# Designing a nanobody against corrinoid adenosyltransferase

The target is a bacterial corrinoid adenosyltransferase.

Target sequence: MTKKDKVMTRGGDKGETSLVDGSRIAKSSLRVNAYGTVDELNSVLGLVRCENLPDGLNDKILQLQNELFDLGCELATPAESAMAKNIPNVRQQQVDLLEQWLQETNDQLEPAGTFVLPGGSRASAALHLARTVTRRCERQLVALVESGEQINPCCLKFLNRLSDLCFVWARQCNDNGRSDVRWQPGPHIDD

Starting nanobody, numbered sequentially like the target: QVQLQESGGGLEQPGGSLRLSCATSGVTVSNAIMGWYRQAPGKQRELVATFSFRGKGNYADFVEGRFTISRDNAKNTVYLQMNGLRPEDTAVYYCHAAGLGGGSLEWLHYWGQGTQVTVSS

Backbone model:
Amino acid sequence: MTKKDKVMTRGGDKGETSLVDGSRIAKSSLRVNAYGTVDELNSVLGLVRCENLPDGLNDKILQLQNELFDLGCELATPAESAMAKNIPNVRQQQVDLLEQWLQETNDQLEPAGTFVLPGGSRASAALHLARTVTRRCERQLVALVESGEQINPCCLKFLNRLSDLCFVWARQCNDNGRSDVRWQPGPHIDD
Amino acid sequence: QVQLQESGGGLEQPGGSLRLSCATSGVTVSNAIMGWYRQAPGKQRELVATFSFRGKGNYADFVEGRFTISRDNAKNTVYLQMNGLRPEDTAVYYCHAAGLGGGSLEWLHYWGQGTQVTVSS
């Protein structure tokens, strides 16, 4: 037998999936929606890493991809599960690092002056997509919390900071904002 | 294909020791949550120990410090060192792996065939 990872399971053919403890849950549940969208966000960050990025940004995004994988596993693990001790959890120090990166990046940007449209460089466009998917993750995590599930508060803080970070990184990838695409209200409206 | 093969079970006296091994292929033991479960006749299968991604052992309360789970990444093998054996430890011991498949957060669960541990009363 060769050492190969399994890629096809068929366990999901009836609209269910397995959690870390072997329990089955509907794919339409709030929990699956939450961590499924974190997985989508991570895929979008993978697309960002395919682009030409400022020095050091690729490595930071790779670090975030690992942390988002951990966050997804944490969301997939009910707090009362016997397996919860085996899953890494998001910590305040990770949130603090995002805040630090946010401040450092923002300090180098040109003032925006007006609203920016998603676009410009390919990297900026992809980061704006990541920003909006992160906001959807945040909404779905809030829904999961409101349903009564016990969720580590650092998960929501992390996602909240990450959406802002994606915004400033998108601007960084547009020559620190100098090549941002600016909103021009009603450009085809005759007065 | 994932395969988990237990060995090291046997008959032991109260207070004795055994070391169980789980040779694993098809999943990397450092990329899965590895564990040991046991099932005595007429009882439900119960968790004995797990080994987290970060290499931390977690144990059921009844272990009371007597067992140690460990991992050898180079041999792709997980162990359960069982000391201070008691008659109530008599059971079939199963190796378990919980790993991610399909590139998503779907957990796949794999079990070995089990190895019998018998502690004389």

All structures and binding outcomes here are computed estimates, and none has been measured.

## The CDR loops and the target's N86 region

Problem: How does the starting binder respond to I33→L/S52→A/G102→L, one replacement in each CDR?

Solution: The variant ranks worse and is dropped. Originally, I33 packs against target M83 and N86, S52 rests on N86, and G102 has no steady partner. The variant cannot be placed reliably, and no single replacement can be blamed.

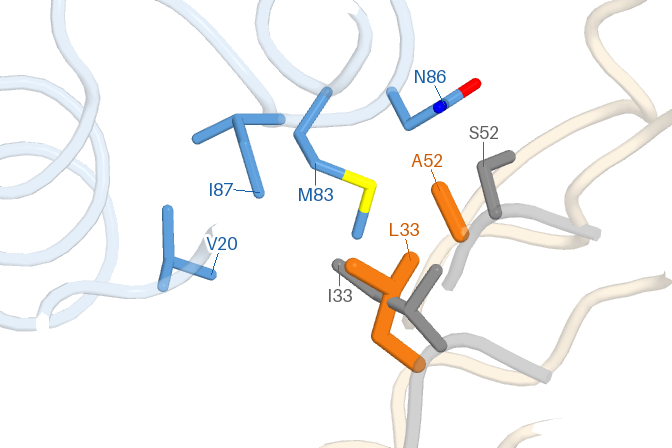
I33→L/S52→A near target M83 and N86, with old side chains gray, new ones orange and target residues blue. Each close-up shows one of several predicted models, with close polar atoms joined by dashes; the text follows the consensus of the predictions, so the two can differ.

Problem: What follows from I33→Y in CDR1 together with L100→F/W107→N in CDR3?

Solution: Predicted binding is weaker, with no trustworthy pose, so the starting design stays. Besides I33, this alters L100, which lies against target F69, and W107, which covers target L19, V20, C73 and I87. Asparagine offers little hydrophobic surface, a plausible but unisolated cause.

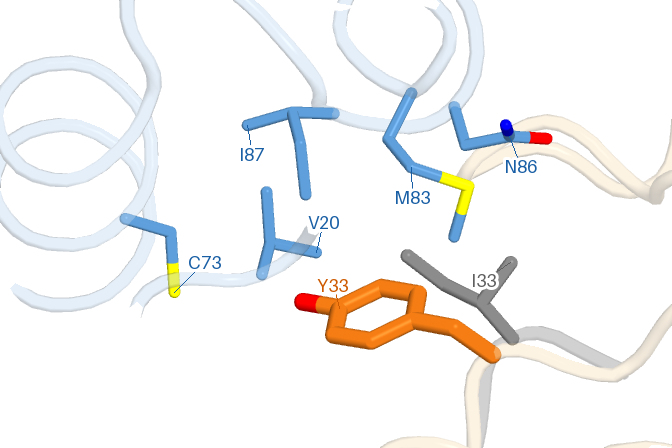
I33→Y, laid onto the earlier design's pose, near target V20, M83 and N86.

Problem: What does R54→W do in CDR2?

Solution: It ranks better and becomes the running best. Binder R54 sits near the like charge of target R91, whereas tryptophan packs against target D70, N86, I87 and P88. The gain probably combines relief from repulsion with a broad ring covering the target's surface.

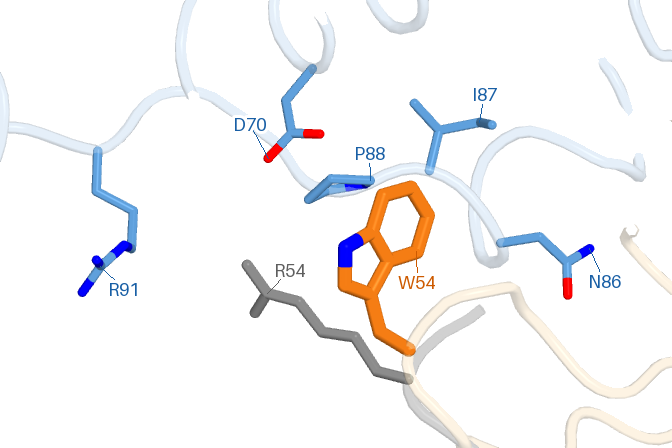
R54→W among target D70, N86, I87, P88 and R91.

Problem: How does W54→R/N58→D in CDR2, combined with G101→S in CDR3, compare?

Solution: It ranks far worse and is discarded. The binder gives up the tryptophan and also N58, which packs on target K85 and hydrogen-bonds to N86; G101 has no steady contact. No dependable pose emerges. Restoring arginine likely contributes, though the other replacements may add to the loss.

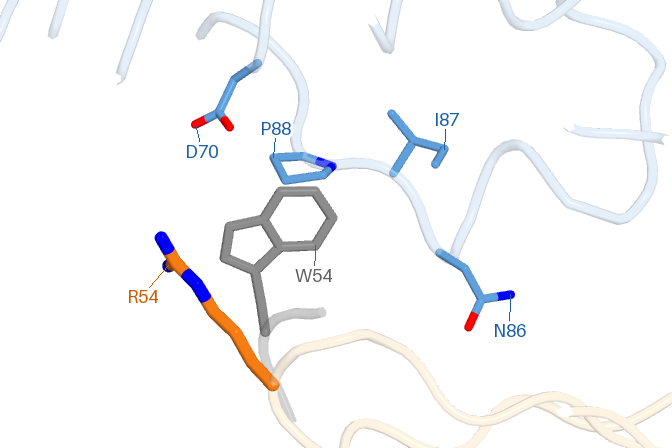
W54→R beside target D70, N86, I87 and P88.

## The middle of CDR3

Problem: What happens with G102→M alone?

Solution: The ranking is essentially unchanged, and the running best keeps glycine. Methionine reaches target D5 and V7, where glycine has no steady partner. Touching this stretch near the target's N-terminus apparently adds little by itself.

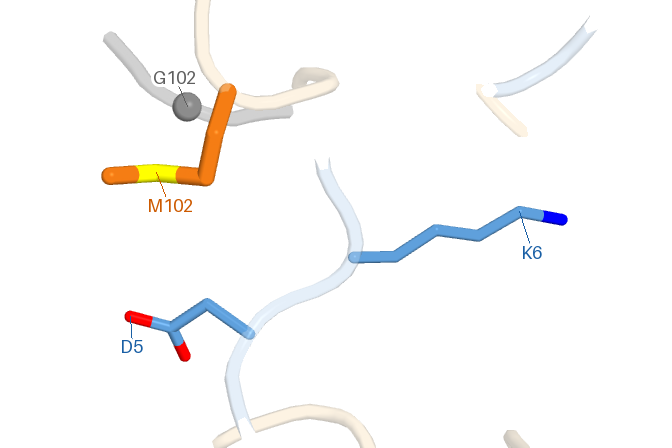
G102→M near target D5 and K6.

## The N86 region and the target's S18–V20 segment

Problem: How does S52→R in CDR2 fare?

Solution: Predicted binding is far weaker, so serine stays. The small binder S52 fits directly against target N86, while the arginine variant has no reliable pose. A long, charged side chain probably finds no room here.

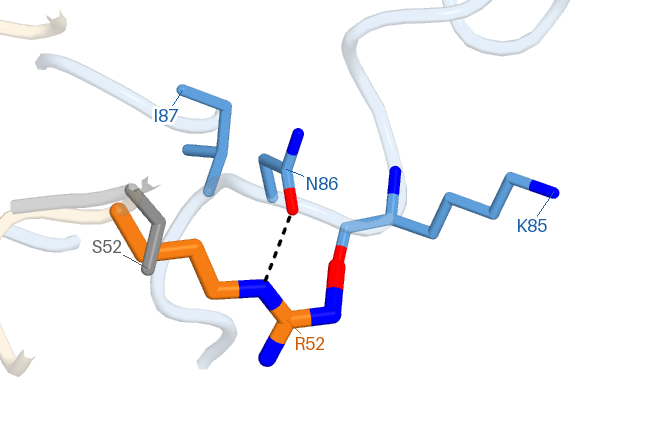
S52→R beside target K85, N86 and I87.

Problem: And I33→R in CDR1?

Solution: This variant underperforms badly in silico and is set aside. Binder I33 packs on target M83 and N86; with arginine, the model cannot settle on a complex. The site seems to suit a compact nonpolar group more than a long, charged one.

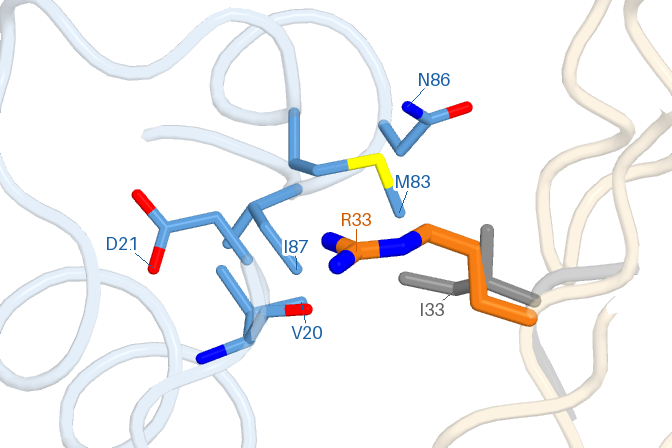
I33→R, laid onto the earlier design's pose, near target V20, M83 and N86.

Problem: What is the effect of S52→G in CDR2?

Solution: It ranks about level, and serine is retained. Glycine only grazes target N86, where serine packs against it. Taken with the arginine variant, this suggests that smallness matters more here than the hydroxyl does.

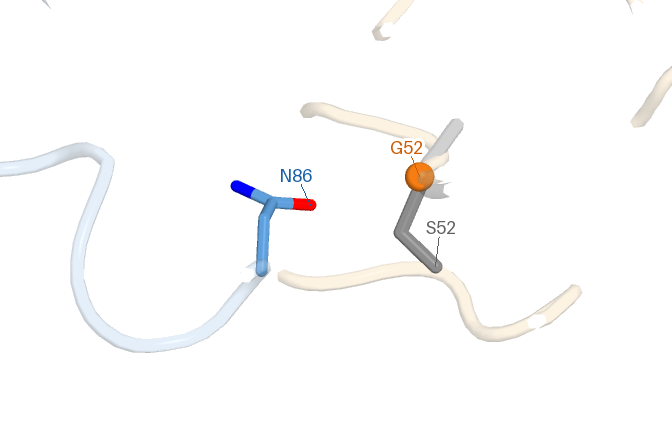
S52→G next to target N86.

Problem: Where does W107→F in CDR3 leave the design?

Solution: It ranks lower, so tryptophan remains. Phenylalanine still packs on target L19 and V20, but the backbone-to-backbone hydrogen bond with target S18 disappears. The larger ring may hold the binder's main chain in position for that bond.

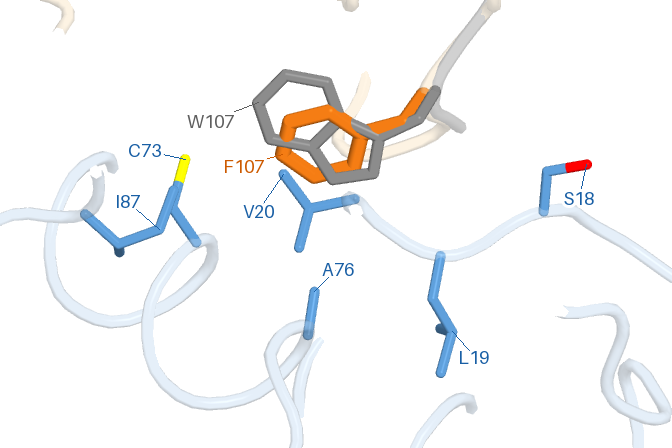
W107→F with target S18, L19, V20, C73 and I87.

Problem: What comes of T50→H in CDR2?

Solution: The variant ranks worse and is not kept. Binder T50 both packs on target N86 and hydrogen-bonds to it. Histidine can form hydrogen bonds too, but yields no convincing pose, perhaps because its ring is too bulky.

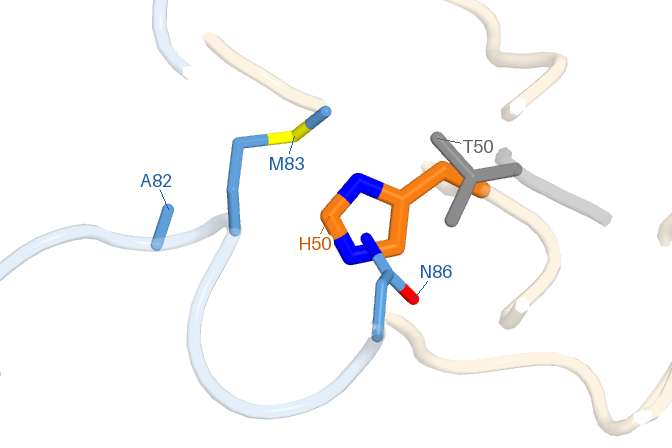
T50→H near target A82, M83 and N86.

Problem: How does the neighbouring replacement F51→L rank?

Solution: There is no real change, and phenylalanine stays. Either residue merely brushes target N86. Binder S52 gains a backbone-mediated hydrogen bond with N86, without any evident benefit.

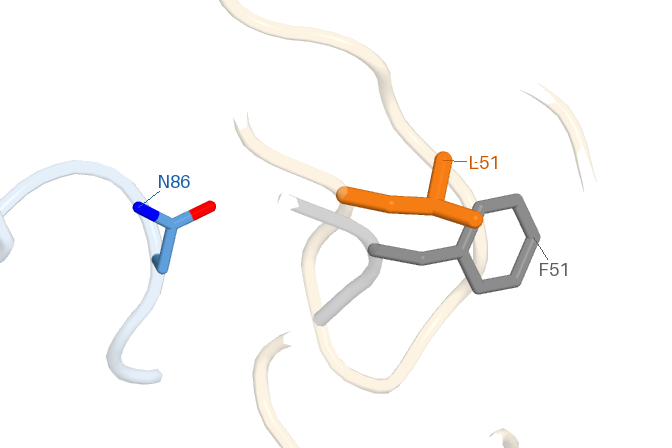
F51→L near target N86.

## Around target D5, F69 and M83

Problem: What does N31→R/G57→D/G102→M, spanning the three CDRs, produce?

Solution: Predicted binding is stronger, and all three replacements enter the running best. None of the old residues has a steady target contact. Now R31 forms a salt bridge with target D5, M102 packs on D5, and D57 skims target N86. Binder S52 and K56 gain hydrogen bonds with N86, and K56 packs on it, while N58 loses its bond. Since G102→M alone is neutral, the other replacements probably matter, but their shares are unknown.

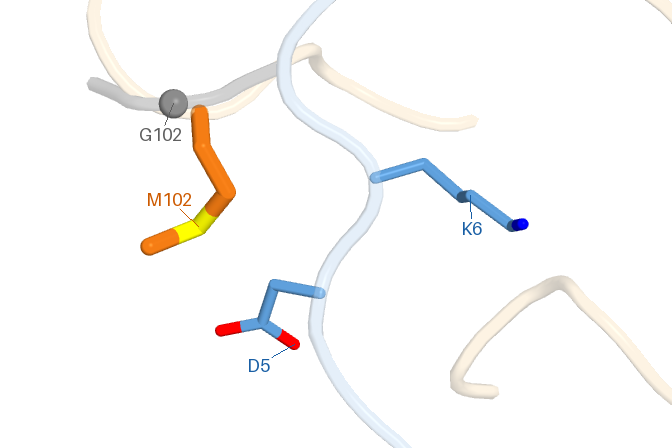
G102→M, one of this variant's replacements, beside target D5 and K6.

Problem: How does L100→F in CDR3 do on its own?

Solution: It ranks far lower, and leucine is kept. Both side chains pack on target F69, but with phenylalanine, binder W107 loses its backbone bond to target S18. The larger, stiffer ring may push CDR3 out of place.

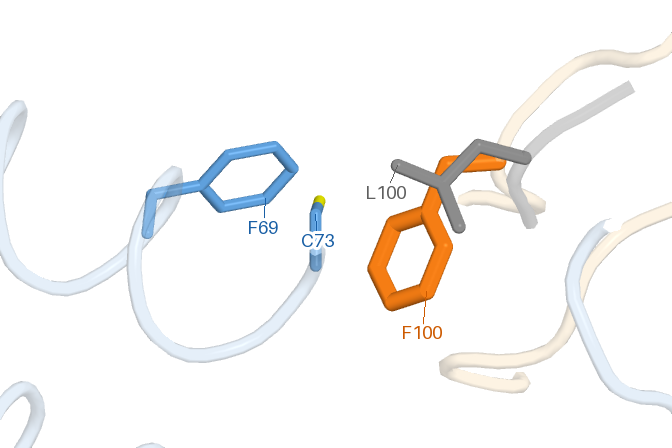
L100→F with target F69 and C73.

Problem: What about D57→A in CDR2?

Solution: Predicted binding is much weaker, so aspartate stays. Only a glancing contact with target N86 is lost directly, but the loop's other contacts shift. Binder W54 loses its packing and hydrogen bond with target D70, and S52 its bond to the N86 backbone. New N86 contacts from T50, W54 and N58 do not compensate. Aspartate, like the original glycine, may allow a turn shape that alanine disfavors.

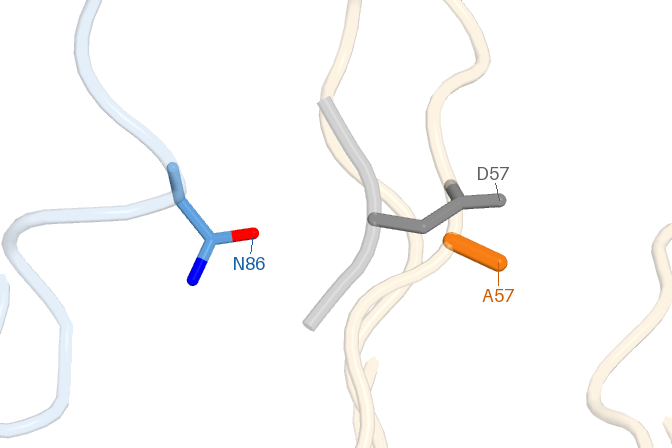
D57→A near target N86.

Problem: What results from I33→V/H96→F/G99→E, in CDR1 and CDR3?

Solution: The variant outperforms the running best in silico and takes its place. Binder V33 keeps target N86 but releases M83, which F96 now packs against; H96 has no steady contact, and neither does G99 or E99. Framework residues Y37 and L47 reach target M83 and A82, and T50 gains a backbone-mediated bond with N86, while L105 leaves target Y35. Aromatic cover suits methionine and may explain the gain, though no replacement is tested alone.

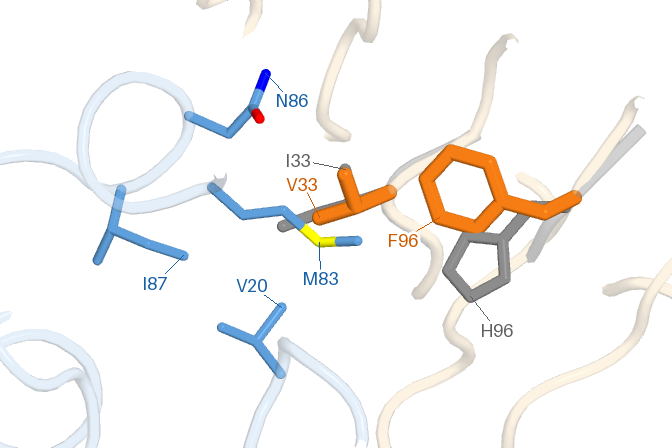
I33→V/H96→F around target V20, M83, N86 and I87.

## The target's S18–R24 stretch and F69

Problem: What does the charge reversal E106→K in CDR3 do?

Solution: It ranks far worse and is dropped. Binder E106 packs on target S18 and forms a salt bridge with R24. Lysine only grazes target G11, G12, T17 and S18, and packing is also lost between binder W107 and S18 and between binder N58 and target N86. Placing a positive charge where R24 had an acidic partner is the likely cause.

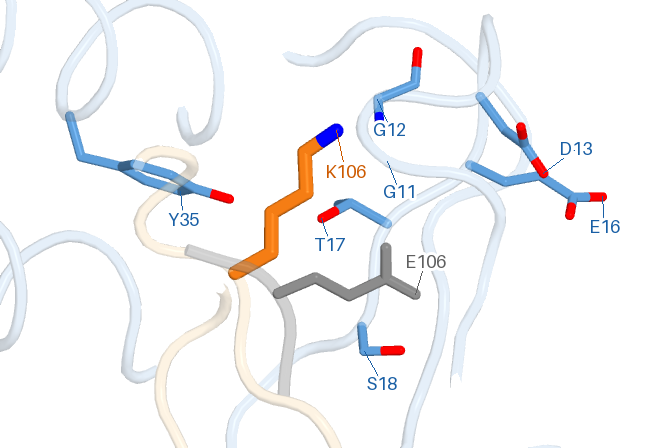
E106→K near target G11, G12, T17 and S18.

Problem: How does F53→M in CDR2 compare?

Solution: The two rank about equally, and phenylalanine remains. It has no steady target contact, while methionine just reaches target F69 and binder W107 stops packing on target S18. Position 53 appears peripheral.

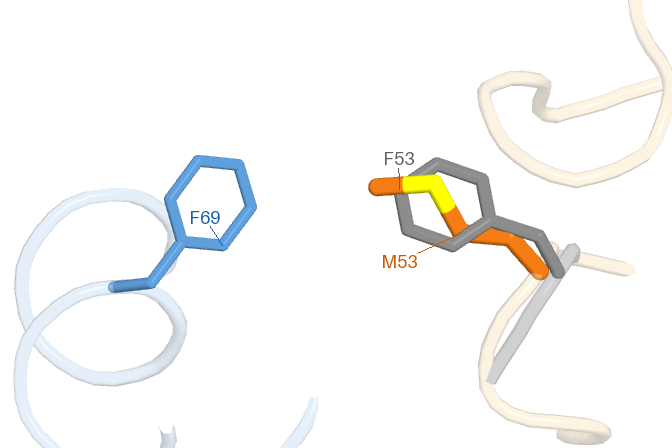
F53→M near target F69.

Problem: What is the outcome of L108→V/H109→M/Y110→H in CDR3?

Solution: Predicted binding is far weaker, no reliable pose is found, and the running best stands. In it, L108 packs on target K6 and T9, and Y110 brushes K6. Binder H109 packs on target D21 and G22 and hydrogen-bonds to the backbone of V20 and G22. Methionine's side chain cannot donate such bonds, a plausible cost, though all three replacements remain suspects.

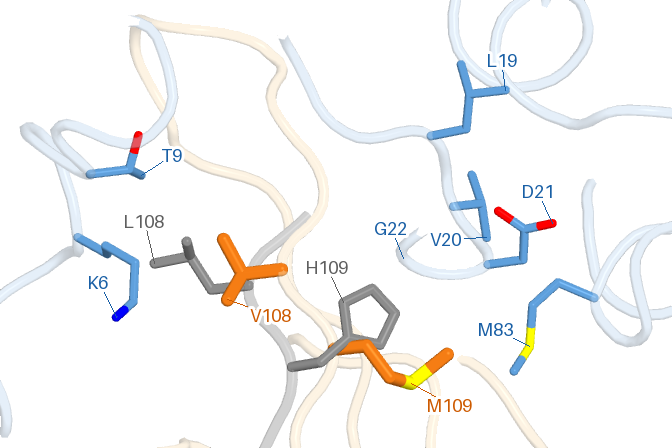
L108→V/H109→M with target K6, T9, V20, D21 and G22.

## The whole interface

The overall best carries N31→R/I33→V/R54→W/G57→D/H96→F/G99→E/G102→M. It ranks far better than the starting design, and its interface is predicted with confidence.

Final sequence: QVQLQESGGGLEQPGGSLRLSCATSGVTVSRAVMGWYRQAPGKQRELVATFSFWGKDNYADFVEGRFTISRDNAKNTVYLQMNGLRPEDTAVYYCFAAELGMGSLEWLHYWGQGTQVTVSS

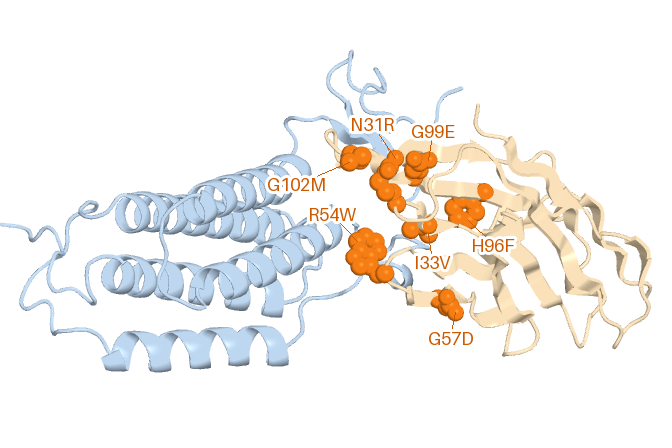
The final complex, with the target pale blue, the binder pale orange and side chains that differ from the start as orange spheres.

Around target N86, the predictions favor small binder residues: threonine at 50, serine or glycine at 52, and valine or isoleucine at 33, with K56 and N58 adding hydrogen bonds. Tryptophan at 54 covers target D70, C73, I87 and P88, and aspartate at 57 appears to support that loop.

Along the target's S18–R24 stretch, they favor an acidic residue at binder position 106 facing R24, tryptophan at 107 over L19 and V20, and probably a hydrogen-bond donor such as H109. Leucine at 100 suits target F69. Binder R31 facing target D5 and F96 against target M83 belong to improved variants, though neither is tested separately.

The predictions disfavor arginine at binder positions 33, 52 and 54, histidine at 50, alanine at 57, lysine at 106, and phenylalanine at 100 or 107. Both of those phenylalanine variants lose the backbone bond between binder position 107 and target S18, which appears worth protecting.